Researcher: What is the target, and where is the site?

Modeller: It is the chemotaxis protein CheX from Chloroflexota, or possibly one domain of it. The site consists mainly of strands and adjoining loops.

Researcher: The target sequence is: MQVDLVHIFIKAAIEVLRQEIGEEAAAGSVKVLSSAQTSEEVTVIIGVTGDVRGMVLLGMSERTAKQIVGRMMGEPCPLFDELAQSGIAEMGNVITGLATQGLEQAGYRATISPPALVAGGPGIIISTVNIRRFVVPLRTGVGDLVLHAALELAPTVRGQAAVNGHQAVPSSLPSA

The starting design, a 66-residue minibinder, is: MEPPYIEIEPYLKEGKAVADIYILDEELTKEEKLKIARKIVKKLIDSFDEIIILDSKGKILERYKN

The two are predicted to dock like this:
């Protein structure tokens, strides 16, 4: 279940990156990490609520972020200033829009918060310790990004697989 | 002079999005730490249900709820 939700976000990120960079982005192997620090210099943080709940992070180097913004603007981006940072946050917003459409097509209604950008200039780092998450490298011609996703279905979401069984699965396991 | 050292830790707690922001530079006064933290909070508060500002020892300096 969580892997299927993560793939919706992976597909959205790849499509938006392809559009912004003008070349194909490729996802690497999905990994599960339960406790790890990350020091990506630029991180887009996306909160997800509704039928799907959790958090998605998109991390990259400052150099990669500037290259992406340069492609978006059609000219080199030598400084990762507030305008450039706004461009990366807007890319995050487009990713969330496509991911919302993917969730709706899968039968889930979710509200996605405006993305937050944290730029790791001197003295600032982002840590994802204590988040159990799926970690997906995304390779592009201007650099690599990392998608981190910790997503779950809300308890009120009806599972189609359980309905297809036509019977309640016995819940007789001891607590362990 | 080095810039502040800050660690941001996002996580889920009981279905809520929370960010702990550690201000690690202990040469700063509490008020200086909070001044820096508030700039970061403005960027993050719309994406989190709660933001907690801490010092390097994990002492809570301020909380924000959305």
């Amino acid at each position: 279940m969580q892997v299927d939700l993560v793939h919706i976000f992976i597909k959205a990120a790849i499509e938006v990156l392809r559009q912004e960079i003008g070349e194909e982005a490729a996802a690497g192997s999905v990994k599960v990490l339960s406790s790890a620090q990350t020091s990506e210099e630029v991180t887009v943080i996306i909160g997800v609520t509704g039928d799907v709940r959790g958090m998605v992070l998109l991390g990259m180097s400052e150099r990669t972020a500037k290259q992406i913004v340069g492609r978006m603007m059609g000219e080199p981006c030598p400084l990762f200033d507030e305008l450039a940072q706004s461009g990366i946050a807007e890319m995050g917003n487009v990713i969330t829009g496509l991911a919302t459409q993917g969730l709706e097509q899968a039968g889930y209604r979710a509200t996605i918060s405006p993305p937050a950008l944290v730029a790791g200039g001197p003295g600032i780092i982002i840590s994802t310790v204590n988040i159990r998450r799926f970690v997906v490298p995304l390779r592009t011609g201007v650099g690599d990004l990392v998608l981190h996703a910790a997503l779950e279905l809300a308890p009120t979401v009806r599972g189609q697989a359980a309905v297809n069984g036509h019977q309640a699965v016995p819940s007789s396991l001891p607590s362990a | 002079m080095e810039p502040p050292y800050i660690e941001i830790e996002p996580y889920l707690k009981e279905g809520k999005a929370v960010a702990d922001i550690y201000i690690l530079d202990e040469e700063l006064t509490k008020e200086e730490k909070l001044k820096i933290a508030r700039k970061i909070v403005k960027k993050l508060i719309d994406s989190f249900d709660e933001i907690i500002i801490l010092d390097s020892k994990g002492k809570i300096l301020e909380r924000y709820k959305n």

Modeller: Every structure and binding outcome here is computed from a modelled interface, not measured. Each trial is compared with the reference, the best design so far.

Researcher: The start has no reliable pose, so no contacts to go by. What does I6M+A17L, in the binder's first and second strands, do?

Modeller: It ranks better and becomes the reference. M6 makes backbone hydrogen bonds with target G123 and I125 and rests on I124, while L17 meets target G47 and M55. Added nonpolar contact may settle the strand pairing, but neither change can be credited alone.

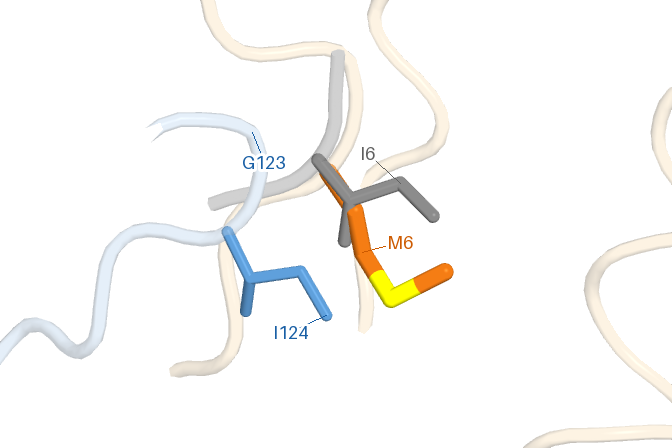
I6M near target G123 and I124, with the old side chain gray, the new one orange and target residues blue. Throughout, dashed lines are the polar contacts of just the one model drawn; the description keeps to bonds found in a majority of the models.

Researcher: In the first strand, E9 lies against target S127 and V129. What about E9D?

Modeller: It is predicted to be neutral. The shorter aspartate keeps S127 but loses V129, suggesting that contact contributes little.

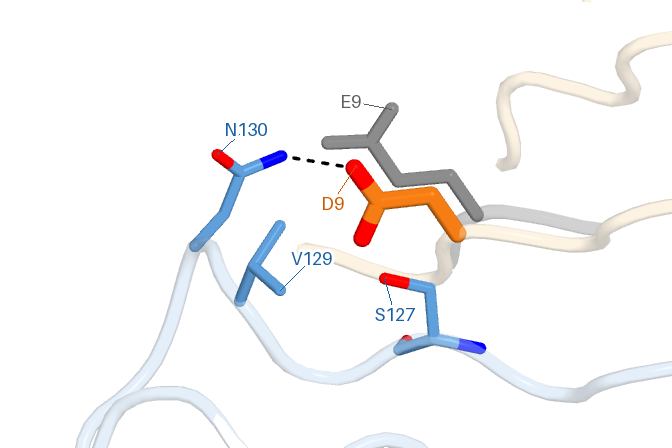
E9D with target S127, V129 and N130.

Researcher: Further along, L12 touches target R53 and G54. How does L12M fare?

Modeller: It ranks about the same. Methionine contacts target T49, G54 and M55. Binder F48 gains target I45 while binder P4 loses target G123, so gains and losses may cancel.

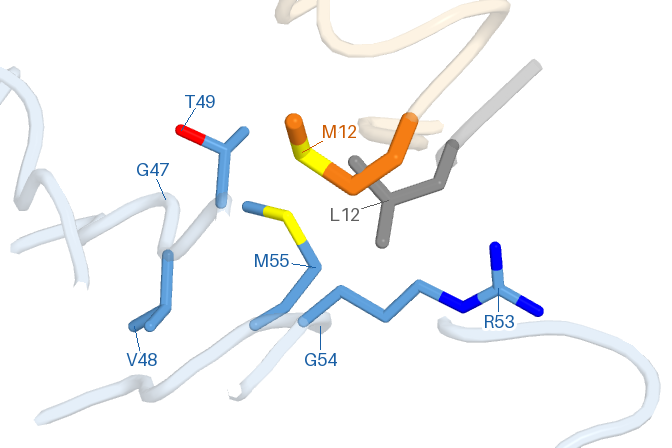
L12M among target G47, V48, T49, R53, G54 and M55.

Researcher: And P10T, where the strand's proline sits on target M55 and I126?

Modeller: Predicted affinity holds steady. Threonine keeps M55 and, having the amide hydrogen proline lacks, pairs with the target backbone at S127 and V129. Losing I126, and binder L12's contact with target G54, may offset those bonds.

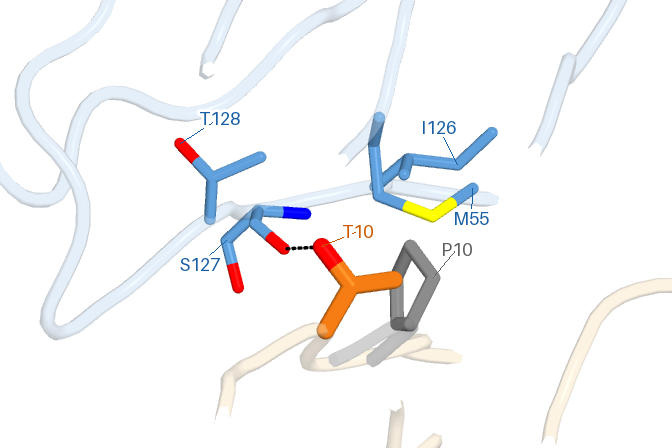
P10T beside target M55, I126, S127 and T128.

Researcher: Binder loop residue E2 has no lasting target contact. What does E2Y do?

Modeller: The computed effect is neutral. Tyrosine finds no steady partner either, and a new hydrogen bond from binder K43 to target Q85 brings no evident benefit.

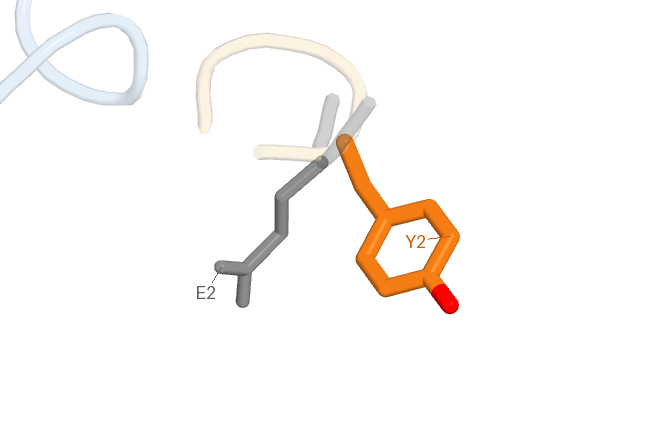
E2Y, with no target residue near enough to draw.

Researcher: In the binder's helix, L44 touches target A116. What about L44K?

Modeller: It ranks level with the reference. Lysine meets target A119, with a backbone hydrogen bond. Other contacts reshuffle, perhaps evenly: for instance, binder F48 picks up target A116 while binder S47 loses its bond to target P114.

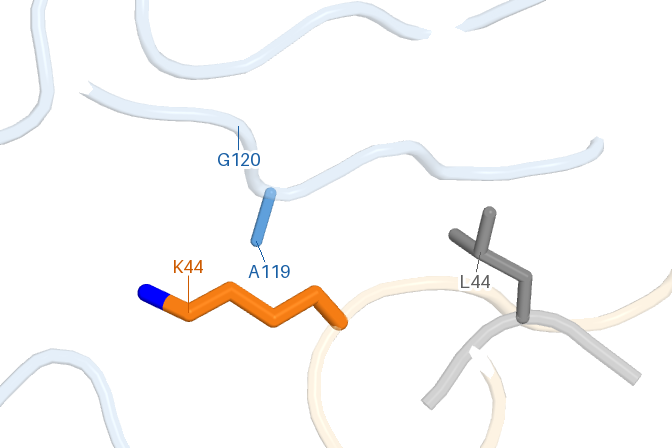
L44K near target A119 and G120, with the old binder laid onto the new pose.

Researcher: Loop residue Y5 lies on target G123 and I124, and strand residue E7 contacts target I125 and S127. How does Y5T+E7R compare?

Modeller: The pair is predicted to be neutral. Threonine loses the ring's packing but retains the backbone bond to G123. Arginine keeps glutamate's contacts, including a hydrogen bond to S127, so charge at position 7 seems unimportant.

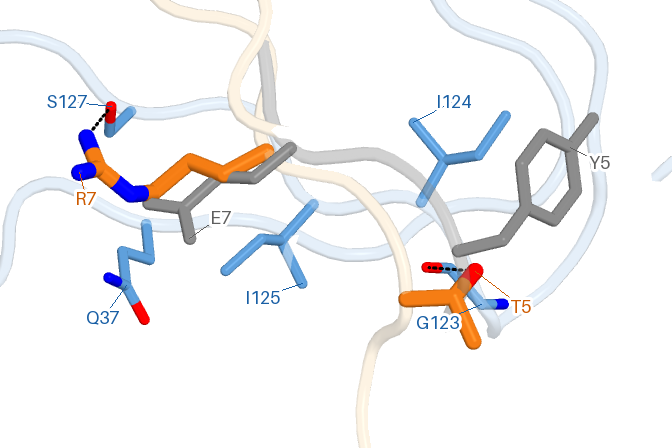
Y5T+E7R with target Q37, G123, I124, I125 and S127.

Researcher: Back at E9, beside target S127 and V129, what about E9Y?

Modeller: The ranking is essentially unchanged. Like aspartate, tyrosine touches only S127, so its ring apparently finds nothing useful to cover.

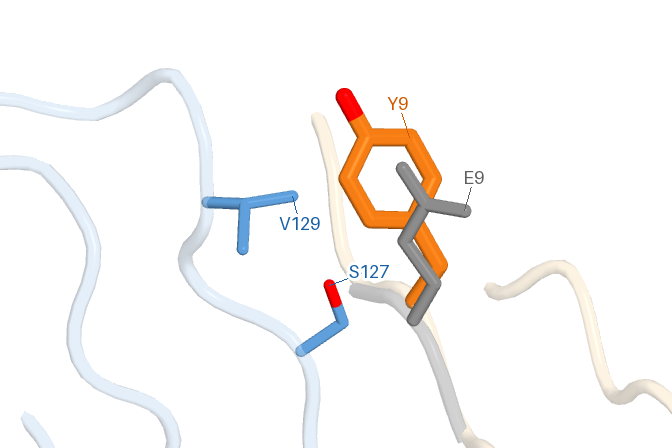
E9Y beside target S127 and V129.

Researcher: Strand residue I8 contacts target V118 and I124 and pairs with I125 and S127. Helix residue S47 bonds to the target backbone at P114 and P115. What does I8T+S47G give?

Modeller: It ranks worse, with no reliable pose. Threonine offers less nonpolar surface and glycine can loosen a helix, so either or both could be responsible.

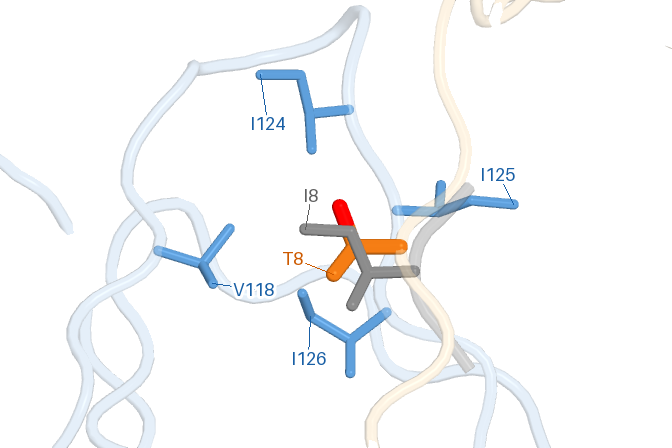
I8T with target V118, I124, I125 and I126.

Researcher: What about E2F, at the loop position without a steady partner?

Modeller: It is computed to be neutral. Phenylalanine only grazes target P122, probably too lightly to matter.

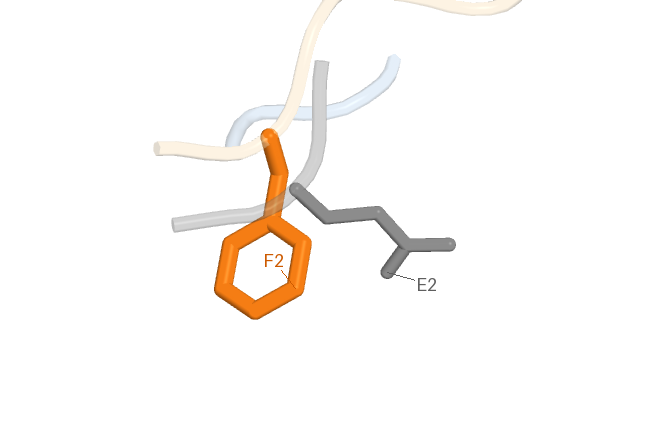
E2F, with no target residue within drawing range.

Researcher: E9 touches target S127 and V129, while helix residue K43 has no lasting contact. How does E9D+K43L fare?

Modeller: It is predicted to be deleterious, and the binder's placement becomes uncertain. E9D alone is neutral, which implicates K43L or the combination. The contacts do not explain why.

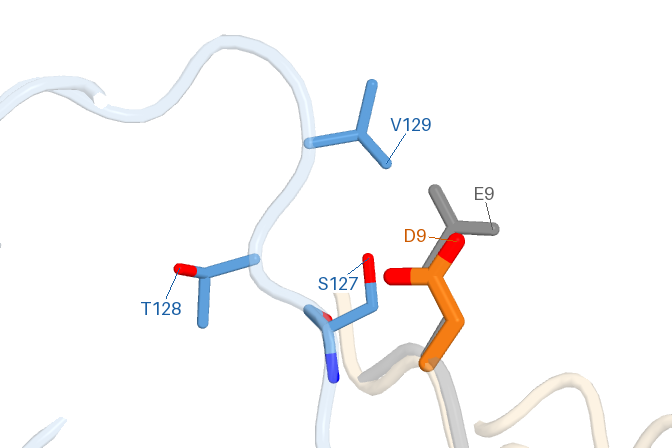
E9D near target S127, T128 and V129, with the variant laid onto the earlier pose.

Researcher: E7 rests on target I125 and hydrogen-bonds to S127. What happens with E7S?

Modeller: Predicted affinity stays about the same. Serine keeps only I125, so the bond to S127 looks dispensable.

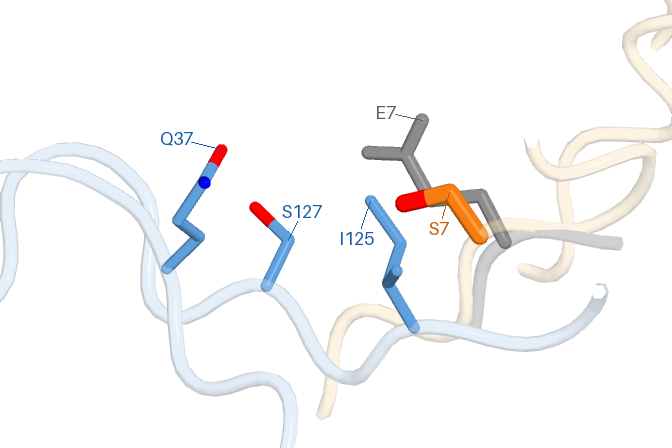
E7S with target Q37, I125 and S127.

Researcher: And S47V? That helix serine touches target A116, besides bonding to P114 and P115.

Modeller: It is computed to be favorable and joins the reference. Valine gives up those bonds and brushes target I45, I46, G47, S113, P114 and A116. Binder L17 gains target G54, and binder F48 gains target I45. A small hydrophobic group probably suits this largely nonpolar patch better than a hydroxyl.

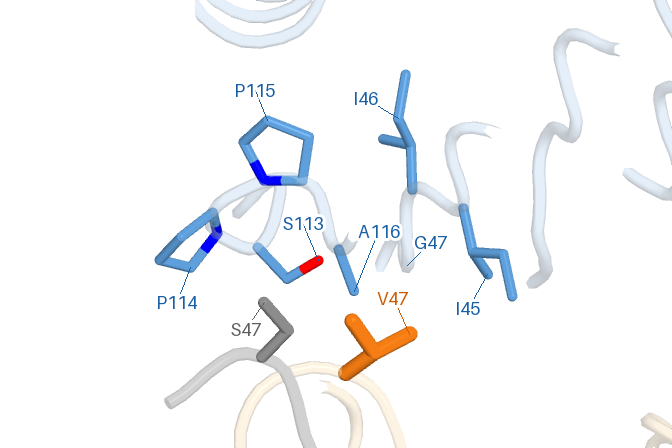
S47V among target I45, I46, G47, S113, P114, P115 and A116.

Researcher: P10 now contacts target M55, I126 and I131. What does P10L do?

Modeller: Predicted affinity increases greatly, making this the new reference. Leucine nestles against target M55, L57 and I126 and forms backbone bonds with S127 and V129, while binder Y11 gains target V129. Threonine makes those bonds without benefit on the earlier reference, so the likely advantage is strand pairing combined with hydrophobic packing.

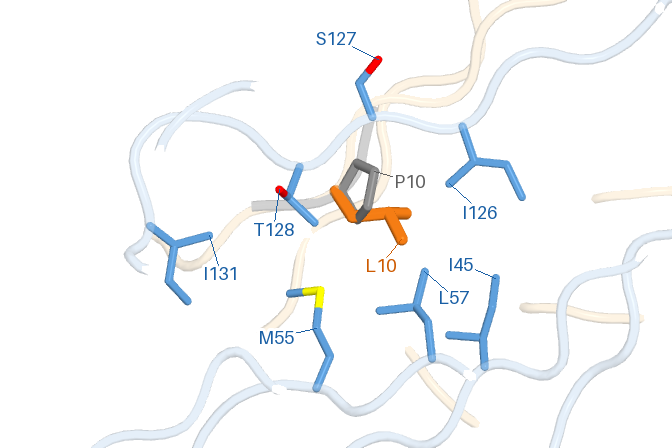
P10L among target I45, M55, L57, I126, S127, T128 and I131.

Researcher: What about E2Y+I8R? E2 remains free, while I8 lies on target I124 and I126 within the paired strand.

Modeller: It ranks far worse, and no dependable pose emerges. Given E2Y's earlier neutrality, I8R is the likelier cause, since it puts a long, charged side chain against nonpolar residues.

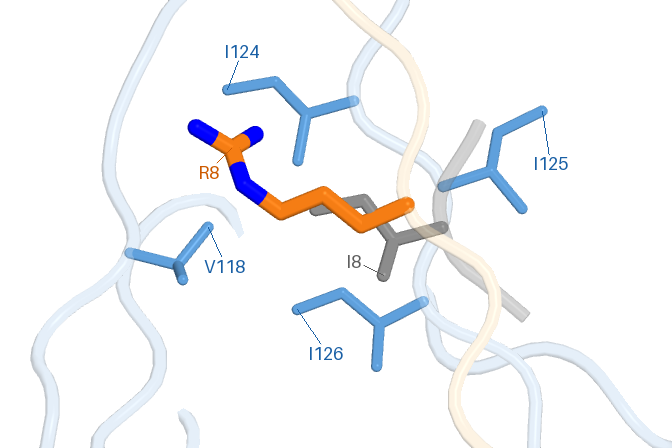
I8R with target V118, I124, I125 and I126.

Researcher: Y5 still lies on target G123 and I124, and L12 now meets target G54, I131 and E152. How does Y5L+L12D compare?

Modeller: Predicted affinity decreases sharply, and the binder sits differently. L5 has no steady contact, while D12 forms a salt bridge with target R53. That evidently fails to replace the lost contacts, though the two changes cannot be separated.

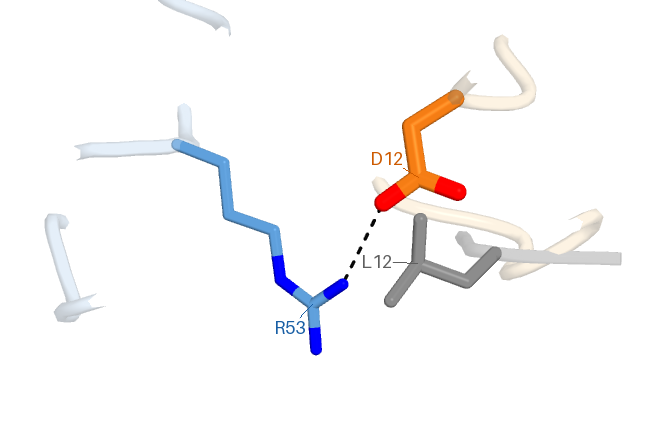
L12D near target R53, with the old binder laid onto the new pose.

Researcher: Strand residue Y11 leans on target V129. What about Y11V?

Modeller: It is computed to be unfavorable. Valine loses V129 and only skims target M55, and binder I8 loses target I126. The larger ring may help seat the strand.

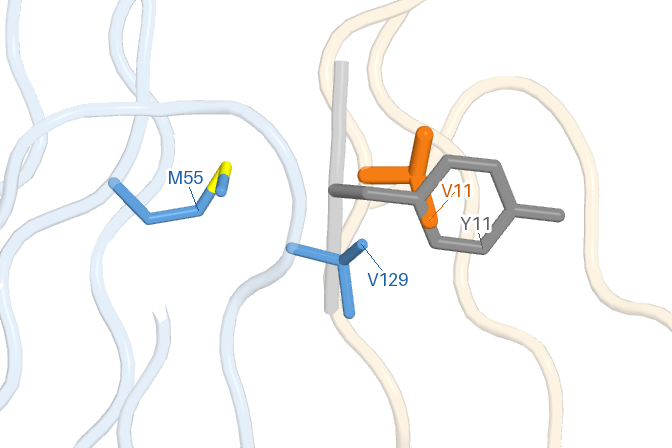
Y11V beside target M55 and V129.

Researcher: And Y5D, replacing the loop tyrosine on target G123 and I124?

Modeller: It ranks worse. Aspartate keeps the backbone bond to G123 but loses the packing. Threonine loses that too in the earlier neutral pair, so the negative charge may be the problem, although the backgrounds differ.

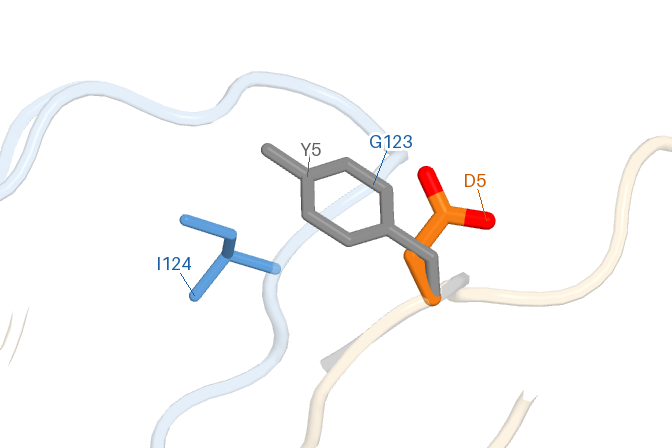
Y5D beside target G123 and I124.

Researcher: Which design is best overall?

Modeller: The one carrying I6M+P10L+A17L+S47V, which ranks far better than the start and has a confidently predicted interface. Its sequence is: MEPPYMEIELYLKEGKLVADIYILDEELTKEEKLKIARKIVKKLIDVFDEIIILDSKGKILERYKN

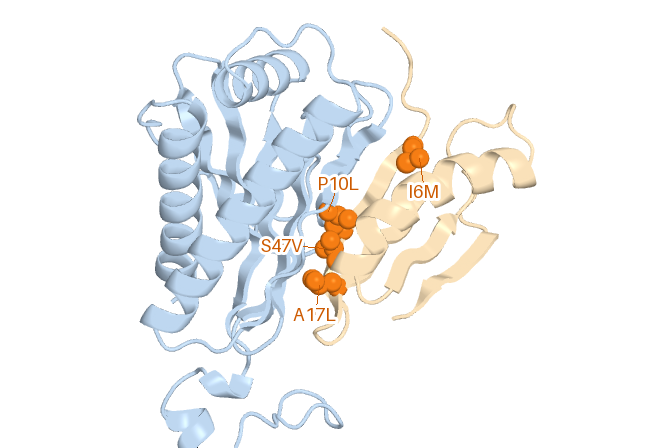
The whole final complex, with the target pale blue, the binder pale orange and side chains that differ from the start as orange spheres.

Researcher: What does this target want from a binder?

Modeller: The predictions favor a binder strand that pairs, backbone to backbone, with target G123 through V129 and carries hydrophobic side chains. Binder M6 and I8 cover target I124, I8 also reaches I126, and binder L10 meets target M55, L57 and I126. Around that core, they favor tyrosine over valine at binder position 11, nonpolar residues at 12 and 17 near target G54, and valine over serine at 47.

Binder positions 2, 7 and 9 tolerate varied side chains without predicted gain. Proline at 10, which limits pairing, and aspartate at 5 are best avoided. With less certainty, because they come in paired changes, so are polar or charged residues at 8, aspartate at 12, leucine at 5 or 43, and glycine at 47.